# Tuning a nanobody against a bacterial zinc-binding dehydrogenase

The target is a bacterial zinc-binding dehydrogenase, or possibly one domain of it: MAASVKSLYKVPDDMDLEYAANIDPLSIALYTVNRSRFEPGDDVLIMGTGPQGLMAQLCAQAMGAGRVIIAGSGERLDLAVKLGAIGINYRDTNVVDAVHDLTGGLGVPRVLECAGTVQAIQQACLAAAKGGVVSMIGIPHADPSLPIKRMVLDEVELVGNRANPNTAQPAIAMLAEGRVDLKPLLSHRFPLSDFATALDIYEGRKDGAMKVAIKPN

The starting binder is a nanobody (VHH): QVQLVETGGGLVQAGGSLRLSCVASGGTLIIIYMGWFRQAPGKERDFVAGINWEGGRTYYQDSVKGRFTISRDNAKNTVYLQMNSLKPEDTAVYYCKATQFDRRTRYVKTPVWGRGTLVTVSS

Predicted structure:
Amino acid sequence: MAASVKSLYKVPDDMDLEYAANIDPLSIALYTVNRSRFEPGDDVLIMGTGPQGLMAQLCAQAMGAGRVIIAGSGERLDLAVKLGAIGINYRDTNVVDAVHDLTGGLGVPRVLECAGTVQAIQQACLAAAKGGVVSMIGIPHADPSLPIKRMVLDEVELVGNRANPNTAQPAIAMLAEGRVDLKPLLSHRFPLSDFATALDIYEGRKDGAMKVAIKPN
Amino acid sequence: QVQLVETGGGLVQAGGSLRLSCVASGGTLIIIYMGWFRQAPGKERDFVAGINWEGGRTYYQDSVKGRFTISRDNAKNTVYLQMNSLKPEDTAVYYCKATQFDRRTRYVKTPVWGRGTLVTVSS
Repeated sequence: MAASVKSLYKVPDDMDLEYAANIDPLSIALYTVNRSRFEPGDDVLIMGTGPQGLMAQLCAQAMGAGRVIIAGSGERLDLAVKLGAIGINYRDTNVVDAVHDLTGGLGVPRVLECAGTVQAIQQACLAAAKGGVVSMIGIPHADPSLPIKRMVLDEVELVGNRANPNTAQPAIAMLAEGRVDLKPLLSHRFPLSDFATALDIYEGRKDGAMKVAIKPN
Repeated sequence: QVQLVETGGGLVQAGGSLRLSCVASGGTLIIIYMGWFRQAPGKERDFVAGINWEGGRTYYQDSVKGRFTISRDNAKNTVYLQMNSLKPEDTAVYYCKATQFDRRTRYVKTPVWGRGTLVTVSS
């Protein structure tokens, strides 16, 4: 069979298969954090409480974030704050103003844009601190008007994300070691399609570990 | 719900000084920010000066830097705005703003505003 498994991941034999099915989305979230040039102790703003936003929160917390601030609404925002974030309900509160009030007007060094709306992207660029990085995974329906003058003068970076080329094994390690616990997210009433990707299990007997492959859709 | 009461407004000649006070009372939530905004007739409410409650970092609108000083008295939940070298352009209703954090729910709450105090600077 010359067609290819796009990715093979070595997972511990005793890993729960439900957790293994979430390696890919978790690794994308971890890549989003890494692309922000995150460092331990950094405050982080997350725009959006969908699966990617919640997984990015867990990754940032496991990596030693300072404050994790997250903007969203409803039960997904309630879940995020239960897991230790500072919540901003965008239906009630101006997100940029709240971030500035929390940070003494400085903004945050890392923003993870996971909502994919024109407004959320604009707010992310305004909430970033001088020298800060906005890491985007969200894809908007239209190109946003950006605060270019502010971004130039304050050296704000906006970076895109695609795929997860180097974060699958770290994500597996975080799950296996319990540094990220997906149980609260999986027991929340998300549709399975929000988390899962297509997954093939190939049992390899070398090294005593199961290999997991993601087949093309 | 916290309530904000501004005092210290009035009429002053250009070049003069005024000191505004804003007292926060009531409520059970943590104040994380207090600041001053102003609104001239027919204009939008503009930022003047603010103070982050943790650490006491202050920041100012460019047009008031060097003339206005924000300060606080933590024991009284009070913020002050010392306004020196006043200009007719400073004429406005000055509003106090406070932003709160609910430690129990971990939400940042919608800010609260005072009723404002009028400052008139005559030429």

The site on the target combines a strand running from I86 to N89, helical residues including L77, D78, V81, D101 and L102, and loops carrying D92, T93 and G104 to L106. The nanobody's CDR3 loop pairs with the strand, CDR2 lies against the G104 loop, and CDR1 meets D101 and L102. Residues are numbered sequentially along each chain, without an antibody numbering scheme.

Every structure and binding outcome here is a computer prediction, with nothing measured. Each step makes one swap in the best design so far and is compared with that design.

## 1. What does R106G do where CDR3 meets the strand?

R106G comes out ahead in the prediction and is carried forward. The binder's arginine rests against the target's V81 and G84 while its backbone hydrogen-bonds to that of G87. Glycine gives up the side-chain contacts and keeps the bond. The backbone seems to be what matters here, and a long side chain may cost more to accommodate than it returns.

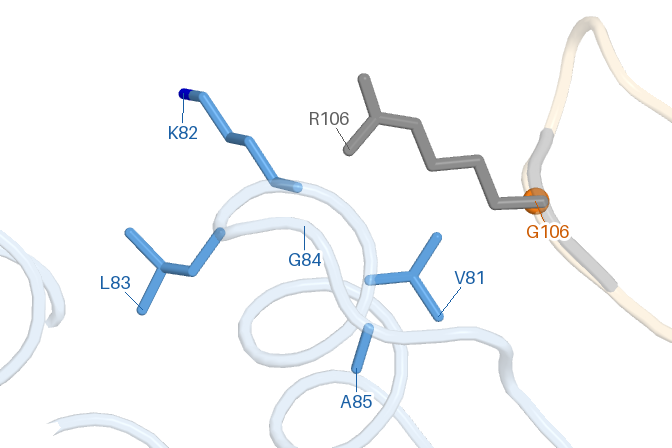
R106G near target residues V81 to A85, with the old side chain in gray, the new one in orange and the target's residues in blue. These views use one predicted model apiece and draw its polar contacts as dashes; the text goes by what most predictions agree on, which may be fewer bonds.

## 2. How does R57K fare in CDR2?

The calculation strongly disfavors R57K. The binder's arginine lies against the target's G104 and L106 and donates a hydrogen bond to the G104 backbone. Lysine only grazes those residues and loses the bond, although the binder's Y59 gains one to the backbone of target G105. Positive charge alone is apparently no substitute for arginine's flat, hydrogen-bonding tip.

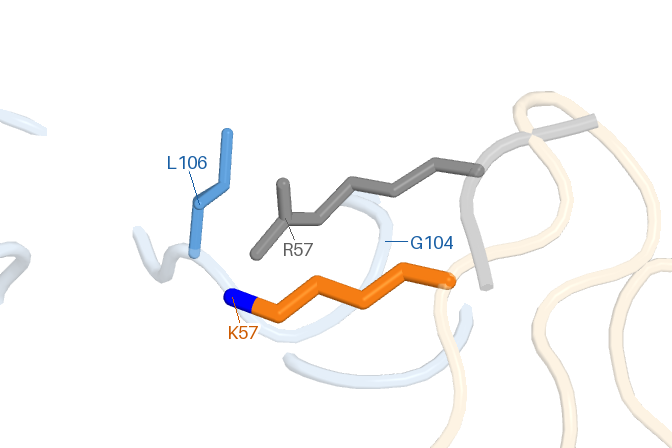
R57K beside the target's G104 and L106.

## 3. What happens with an aromatic ring, R57F?

R57F falls far behind in the prediction. Phenylalanine is flat like arginine's tip, but it has no donor for the target's G104 backbone and makes only glancing contact with that residue. The packing against target L106 disappears, and over in CDR3 the binder's T110 loses its hydrogen bond to target T93.

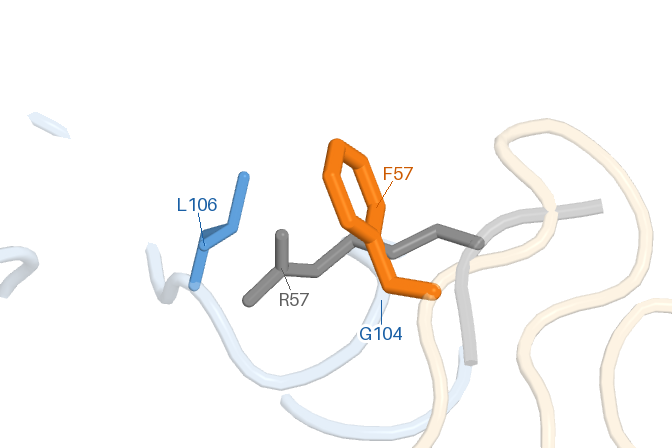
R57F with target residues G104 and L106.

## 4. How does the site respond to Y107E?

Y107E is heavily disfavored by the calculation. This CDR3 tyrosine covers the target's L77, V81 and G87 and hydrogen-bonds to both the side chain and backbone of D78. Glutamate keeps only the G87 contact and brings a negative charge close to D78, so repulsion probably compounds the lost packing. The binder's neighboring V108 also trades target I88 for A98.

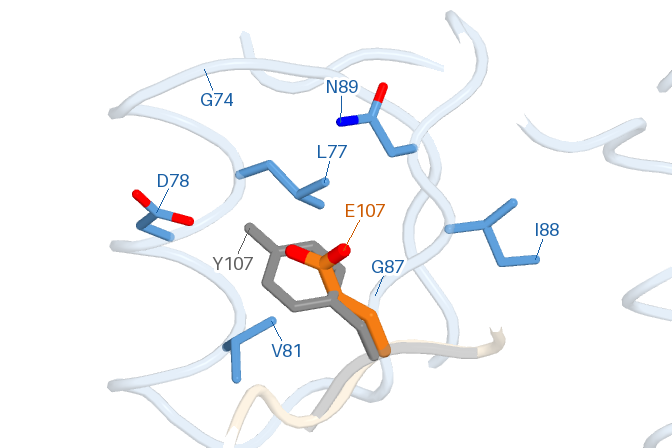
Y107E among the target's L77, D78, V81 and G87.

## 5. What does reversing the charge with R57D do?

The prediction puts R57D well behind. Aspartate makes no lasting contact with the target, whereas arginine reaches both G104 and L106 in the target's loop. It is much shorter and cannot donate a hydrogen bond to a backbone carbonyl, which likely leaves it with little to offer this surface.

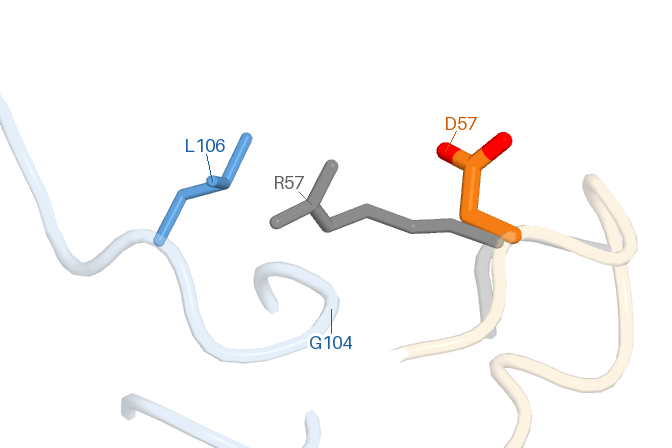
R57D shown with G104 and L106 of the target.

## 6. How does V108H play out along the strand?

V108H is disfavored by a wide margin. The binder's valine, in CDR3, sits against the target's I88 and L102 and shares a backbone hydrogen bond with G87. With histidine, the calculation finds no reliable binding pose, so there are no new contacts to read. A bulkier, polar ring is plausibly a poor match for these hydrophobic neighbors.

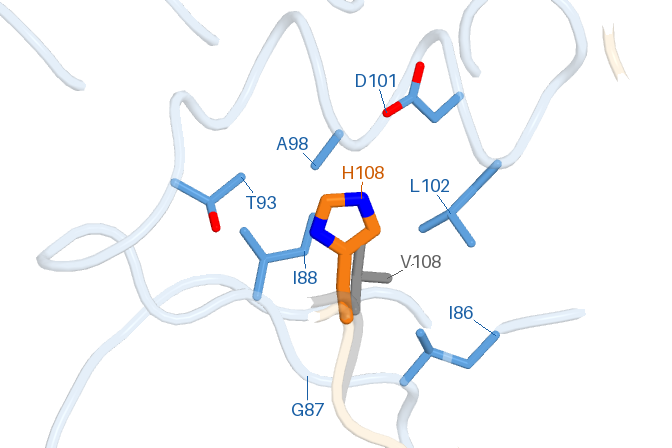
V108H near the target's G87, I88 and L102.

## 7. What does one more carbon, V108I, change?

The calculation favors V108I, and it joins R106G in the best design so far. Isoleucine keeps valine's backbone bond to target G87 and its contacts with I88 and L102, then adds I86 and A98. The extra carbon appears to fill a hydrophobic pocket more completely while preserving valine's branched shape. Next door, the binder's Y107 shifts its packing from target G87 to N89.

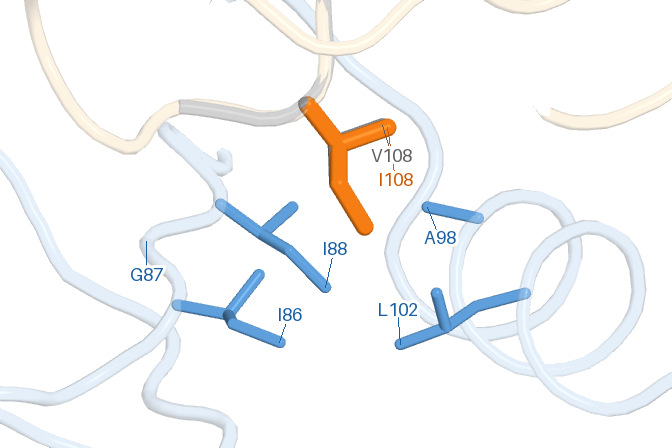
V108I among target residues I86, G87, I88, A98 and L102.

## 8. What follows from F101V in CDR3?

F101V lands far behind in the prediction. The binder's phenylalanine leans on the target's I86, and with valine there is no dependable pose for the complex. That modest contact hardly explains so large an effect. The ring may also support the shape of CDR3, though this swap cannot establish that.

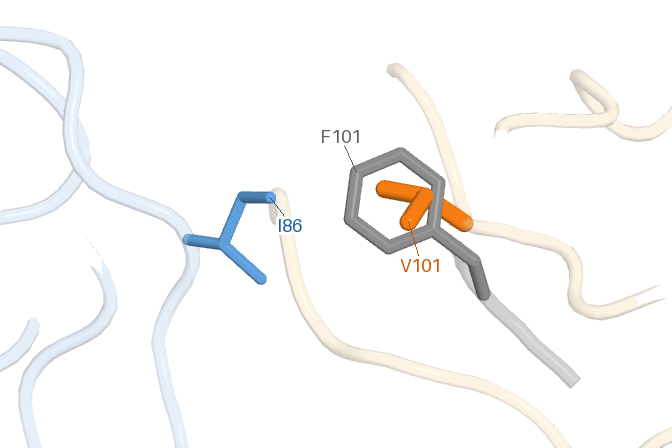
F101V next to the target's I86.

## 9. How does the long, neutral side chain of R57M do?

R57M comes out behind in the prediction, though by less than the earlier swaps at this position. Methionine still packs against the target's L106 but loses arginine's contact and hydrogen bond with G104. That retained packing may soften the loss, since lysine, phenylalanine and aspartate keep neither the bond nor a firm hold on L106.

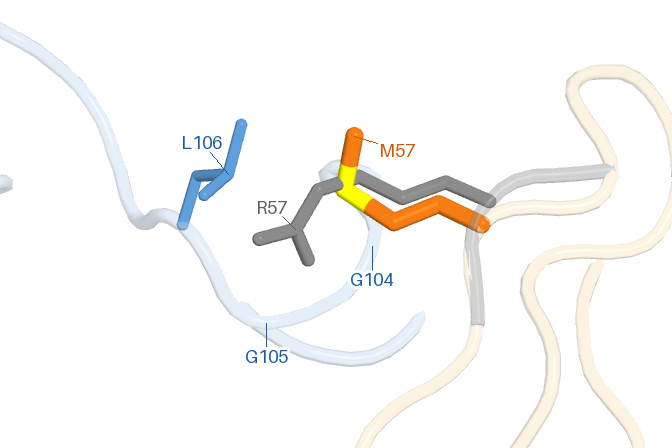
R57M along the target's G104, G105 and L106.

## 10. What does Y107L make of tyrosine's spot?

Y107L is about level in the prediction, so tyrosine stays. In this design the binder's tyrosine touches the target's L77, V81 and N89 and hydrogen-bonds to D78. Leucine contacts L77 and G87 and forms no such bond. The D78 bond therefore looks dispensable, at least when the replacement still covers L77 and brings no negative charge.

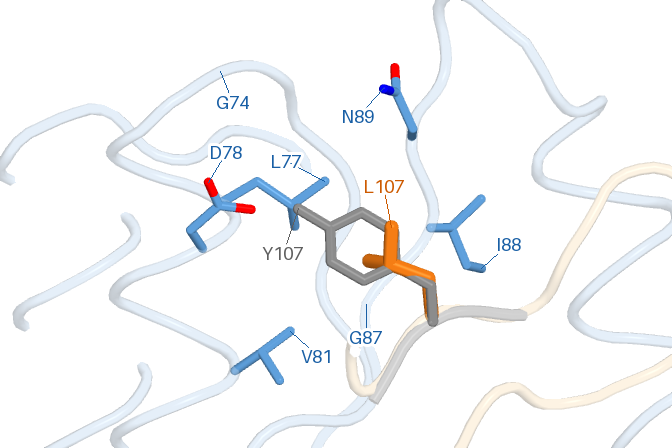
Y107L with the target's L77, D78, V81, G87 and N89.

## 11. What is the effect of T110P further along CDR3?

T110P is favored by the calculation and is kept, alongside R106G and V108I. The binder's threonine hydrogen-bonds to the target's T93 and to the backbone of D92. Proline simply rests against D92, while the binder's Y107 regains contact with target G87. These contacts do not readily explain the gain. One possibility is that proline's ring stiffens CDR3 in a shape suited to the site.

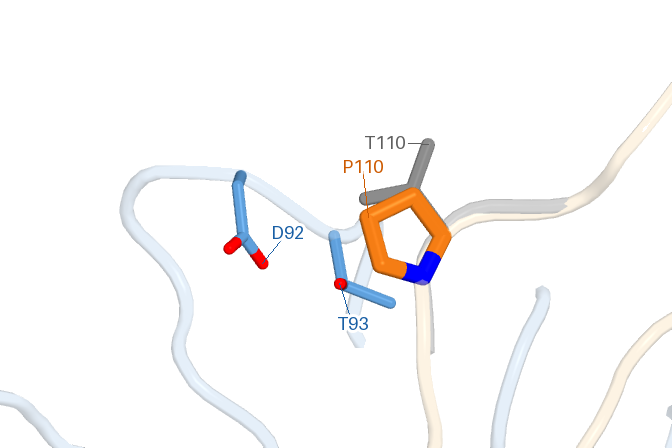
T110P beside the target's D92 and T93.

## 12. What does a hydrophobic side chain bring in G106M?

The prediction places G106M behind the best design so far. Methionine preserves glycine's backbone bond to the target's G87 and adds packing against V81. The original arginine also touches V81 and also trails glycine, so this contact does not seem to pay for itself. Glycine's small size or backbone freedom may help CDR3 settle against the strand.

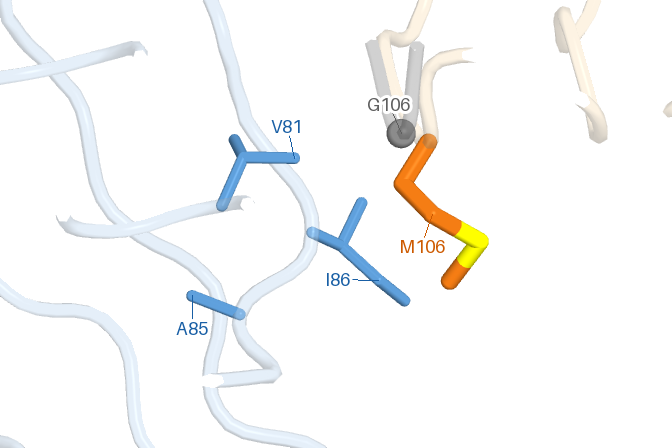
G106M near target residues V81, A85 and I86.

## 13. How does Y33R fare opposite an aspartate?

Y33R is strongly disfavored in the calculation. The CDR1 tyrosine lies against the target's D101, and arginine keeps that contact while adding a salt bridge. However, the binder's K97 loses its own salt bridge to D101, and the binder's N52 loses hydrogen bonds to the backbone of target D101 and L102. The new charge appears to disrupt a network that already serves this aspartate well.

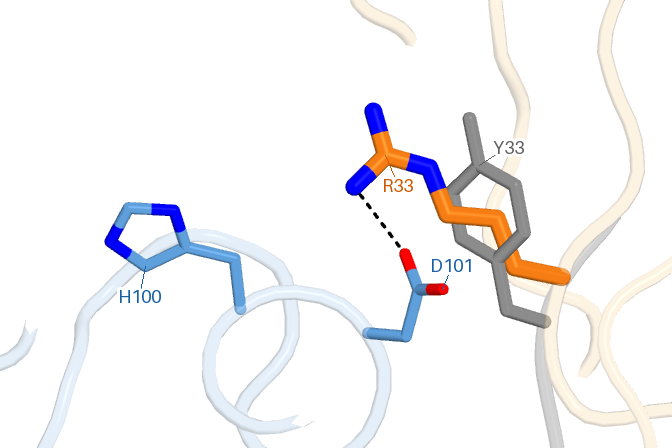
Y33R with the target's H100 and D101.

## 14. How does the pocket take to I108F?

I108F comes out a long way behind in the prediction. The binder's isoleucine nestles among the target's I86, I88, A98 and L102, whereas phenylalanine yields no trustworthy pose. Since histidine has the same effect, polarity is unlikely to be the whole story. The pocket probably lacks room for a ring, and forcing one in could disturb the backbone pairing with target G87.

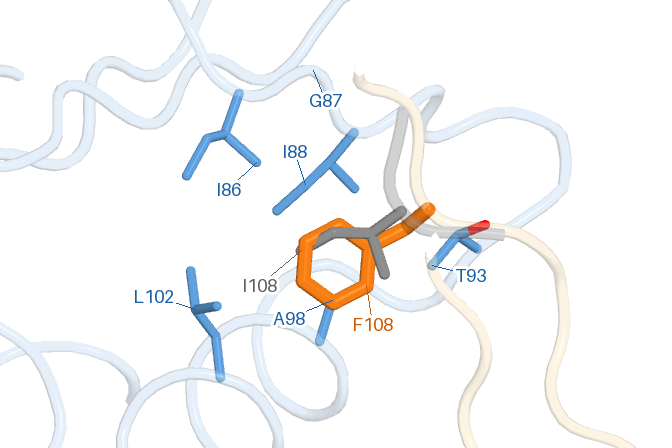
I108F among the target's I86, I88, A98 and L102.

## 15. What about a shorter acid, Y107D?

The calculation disfavors Y107D by a large margin. Tyrosine at this point covers the target's L77, V81 and G87 and bonds to D78, but the aspartate variant has no convincing pose to compare it with. By analogy with glutamate, the likely causes are a negative charge near D78 and too little hydrophobic surface for L77.

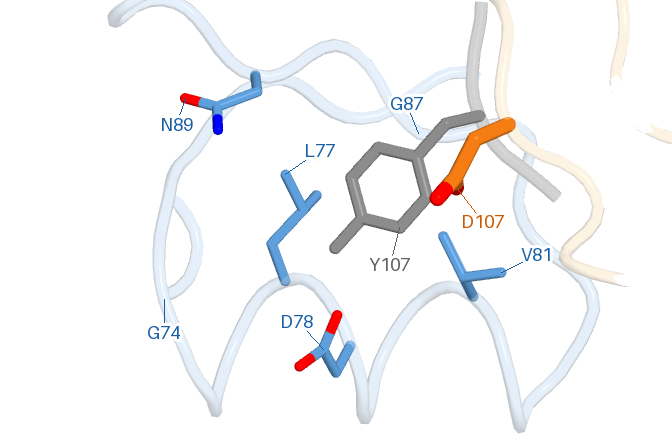
Y107D, laid onto the earlier design's pose, near the target's L77, D78 and V81.

## 16. What does a smaller side chain do in Y33T?

Y33T ends up far behind in the prediction. Threonine still touches the target's D101, and the binder's I32 and Y59 gain a contact and a hydrogen bond to it, respectively. Meanwhile the binder's N52 loses its bond to the backbone of target L102, and the binder's I108 loses touch with target A98. Tyrosine may act as a spacer that keeps the surrounding loops aligned.

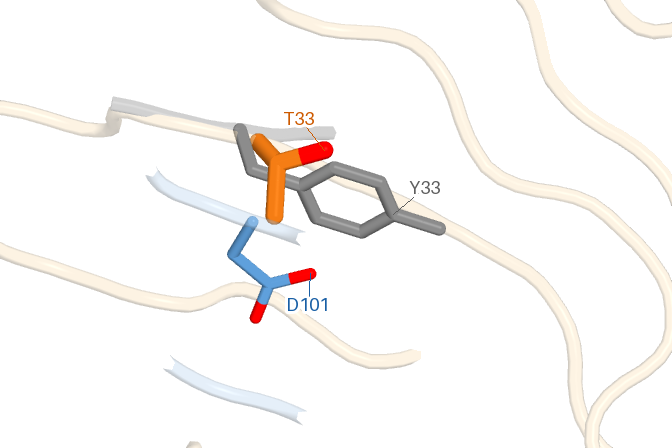
Y33T next to the target's D101.

## 17. How does a positive charge behave in Y107R?

Y107R leaves the prediction essentially unchanged, and tyrosine is retained. Arginine keeps the contacts with target L77 and G87, drops V81, and replaces tyrosine's hydrogen bonds to D78 with a salt bridge. Tyrosine, leucine and arginine all reach L77 without placing an acid beside D78, which may be why such different side chains perform alike.

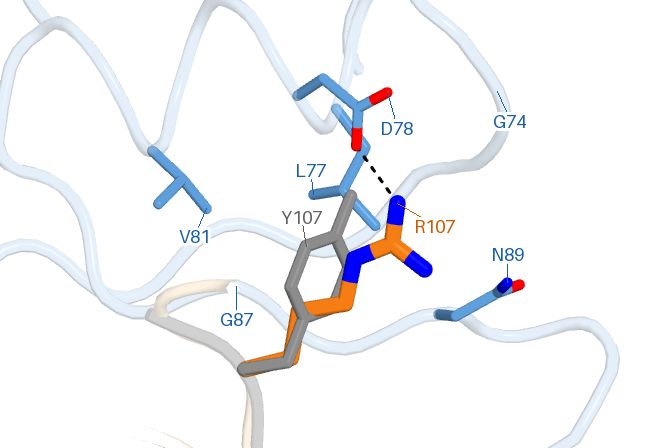
Y107R with target residues L77, D78, V81 and G87.

## 18. What does a larger ring do in Y33W?

Y33W is disfavored by the calculation, though less severely than arginine or threonine. Tryptophan lies against the target's D101 as tyrosine does, yet the binder's N52 again loses its bond to the backbone of target L102. Every replacement tried here breaks that bond, suggesting that tyrosine's particular size and shape help position its neighbors.

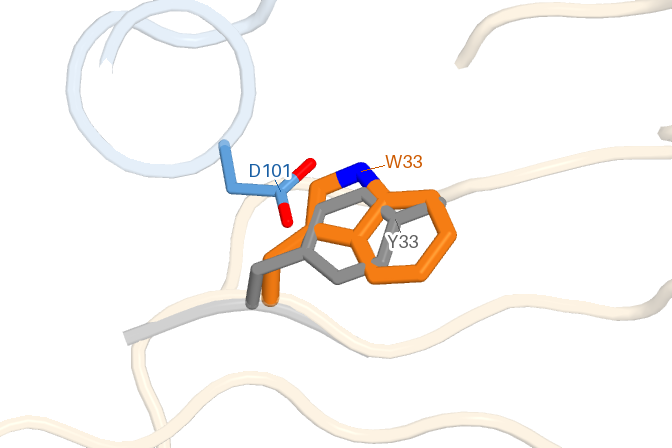
Y33W against the target's D101.

## What does this target want from a binder?

The best design overall is R106G/V108I/T110P, which comes out far ahead of the start in the prediction and has a confidently modelled interface: QVQLVETGGGLVQAGGSLRLSCVASGGTLIIIYMGWFRQAPGKERDFVAGINWEGGRTYYQDSVKGRFTISRDNAKNTVYLQMNSLKPEDTAVYYCKATQFDRRTGYIKPPVWGRGTLVTVSS

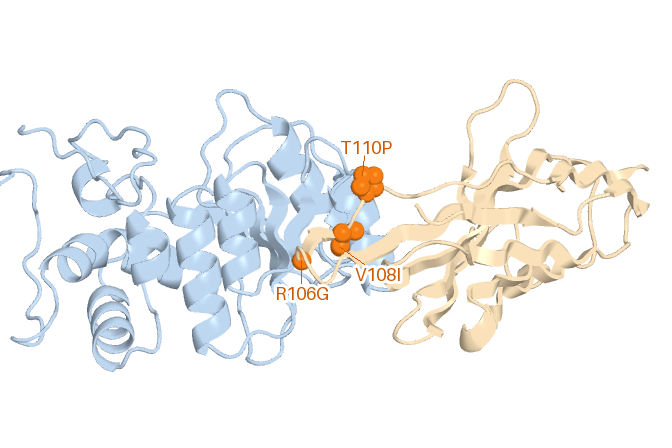
The whole final complex, with the target in pale blue, the binder in pale orange and the side chains that differ from the start as orange spheres.

Along the target's strand, the predictions favor a CDR3 that pairs with G87 through the backbone of binder positions 106 and 108. Glycine is preferred at 106, and isoleucine at 108 for the pocket formed by target I86, I88, A98 and L102. Binder position 107 accepts tyrosine, leucine or arginine, each covering target L77. Proline is favored over threonine at binder position 110, and phenylalanine over valine at 101.

Around the target's D101 and G104 loop, the predictions favor the original residues. The binder's R57 supplies both a backbone hydrogen bond and packing, and its Y33 appears to support the network that its N52, K97 and T99 form with target D101. The final model also pairs binder E54 with target R67, but no swap tests that salt bridge.

The calculations advise against rings at binder position 108, acids at 107, long side chains at 106, and every replacement tried for R57 or Y33. An added contact or salt bridge is no guarantee of better predicted binding, especially when it displaces interactions already in place.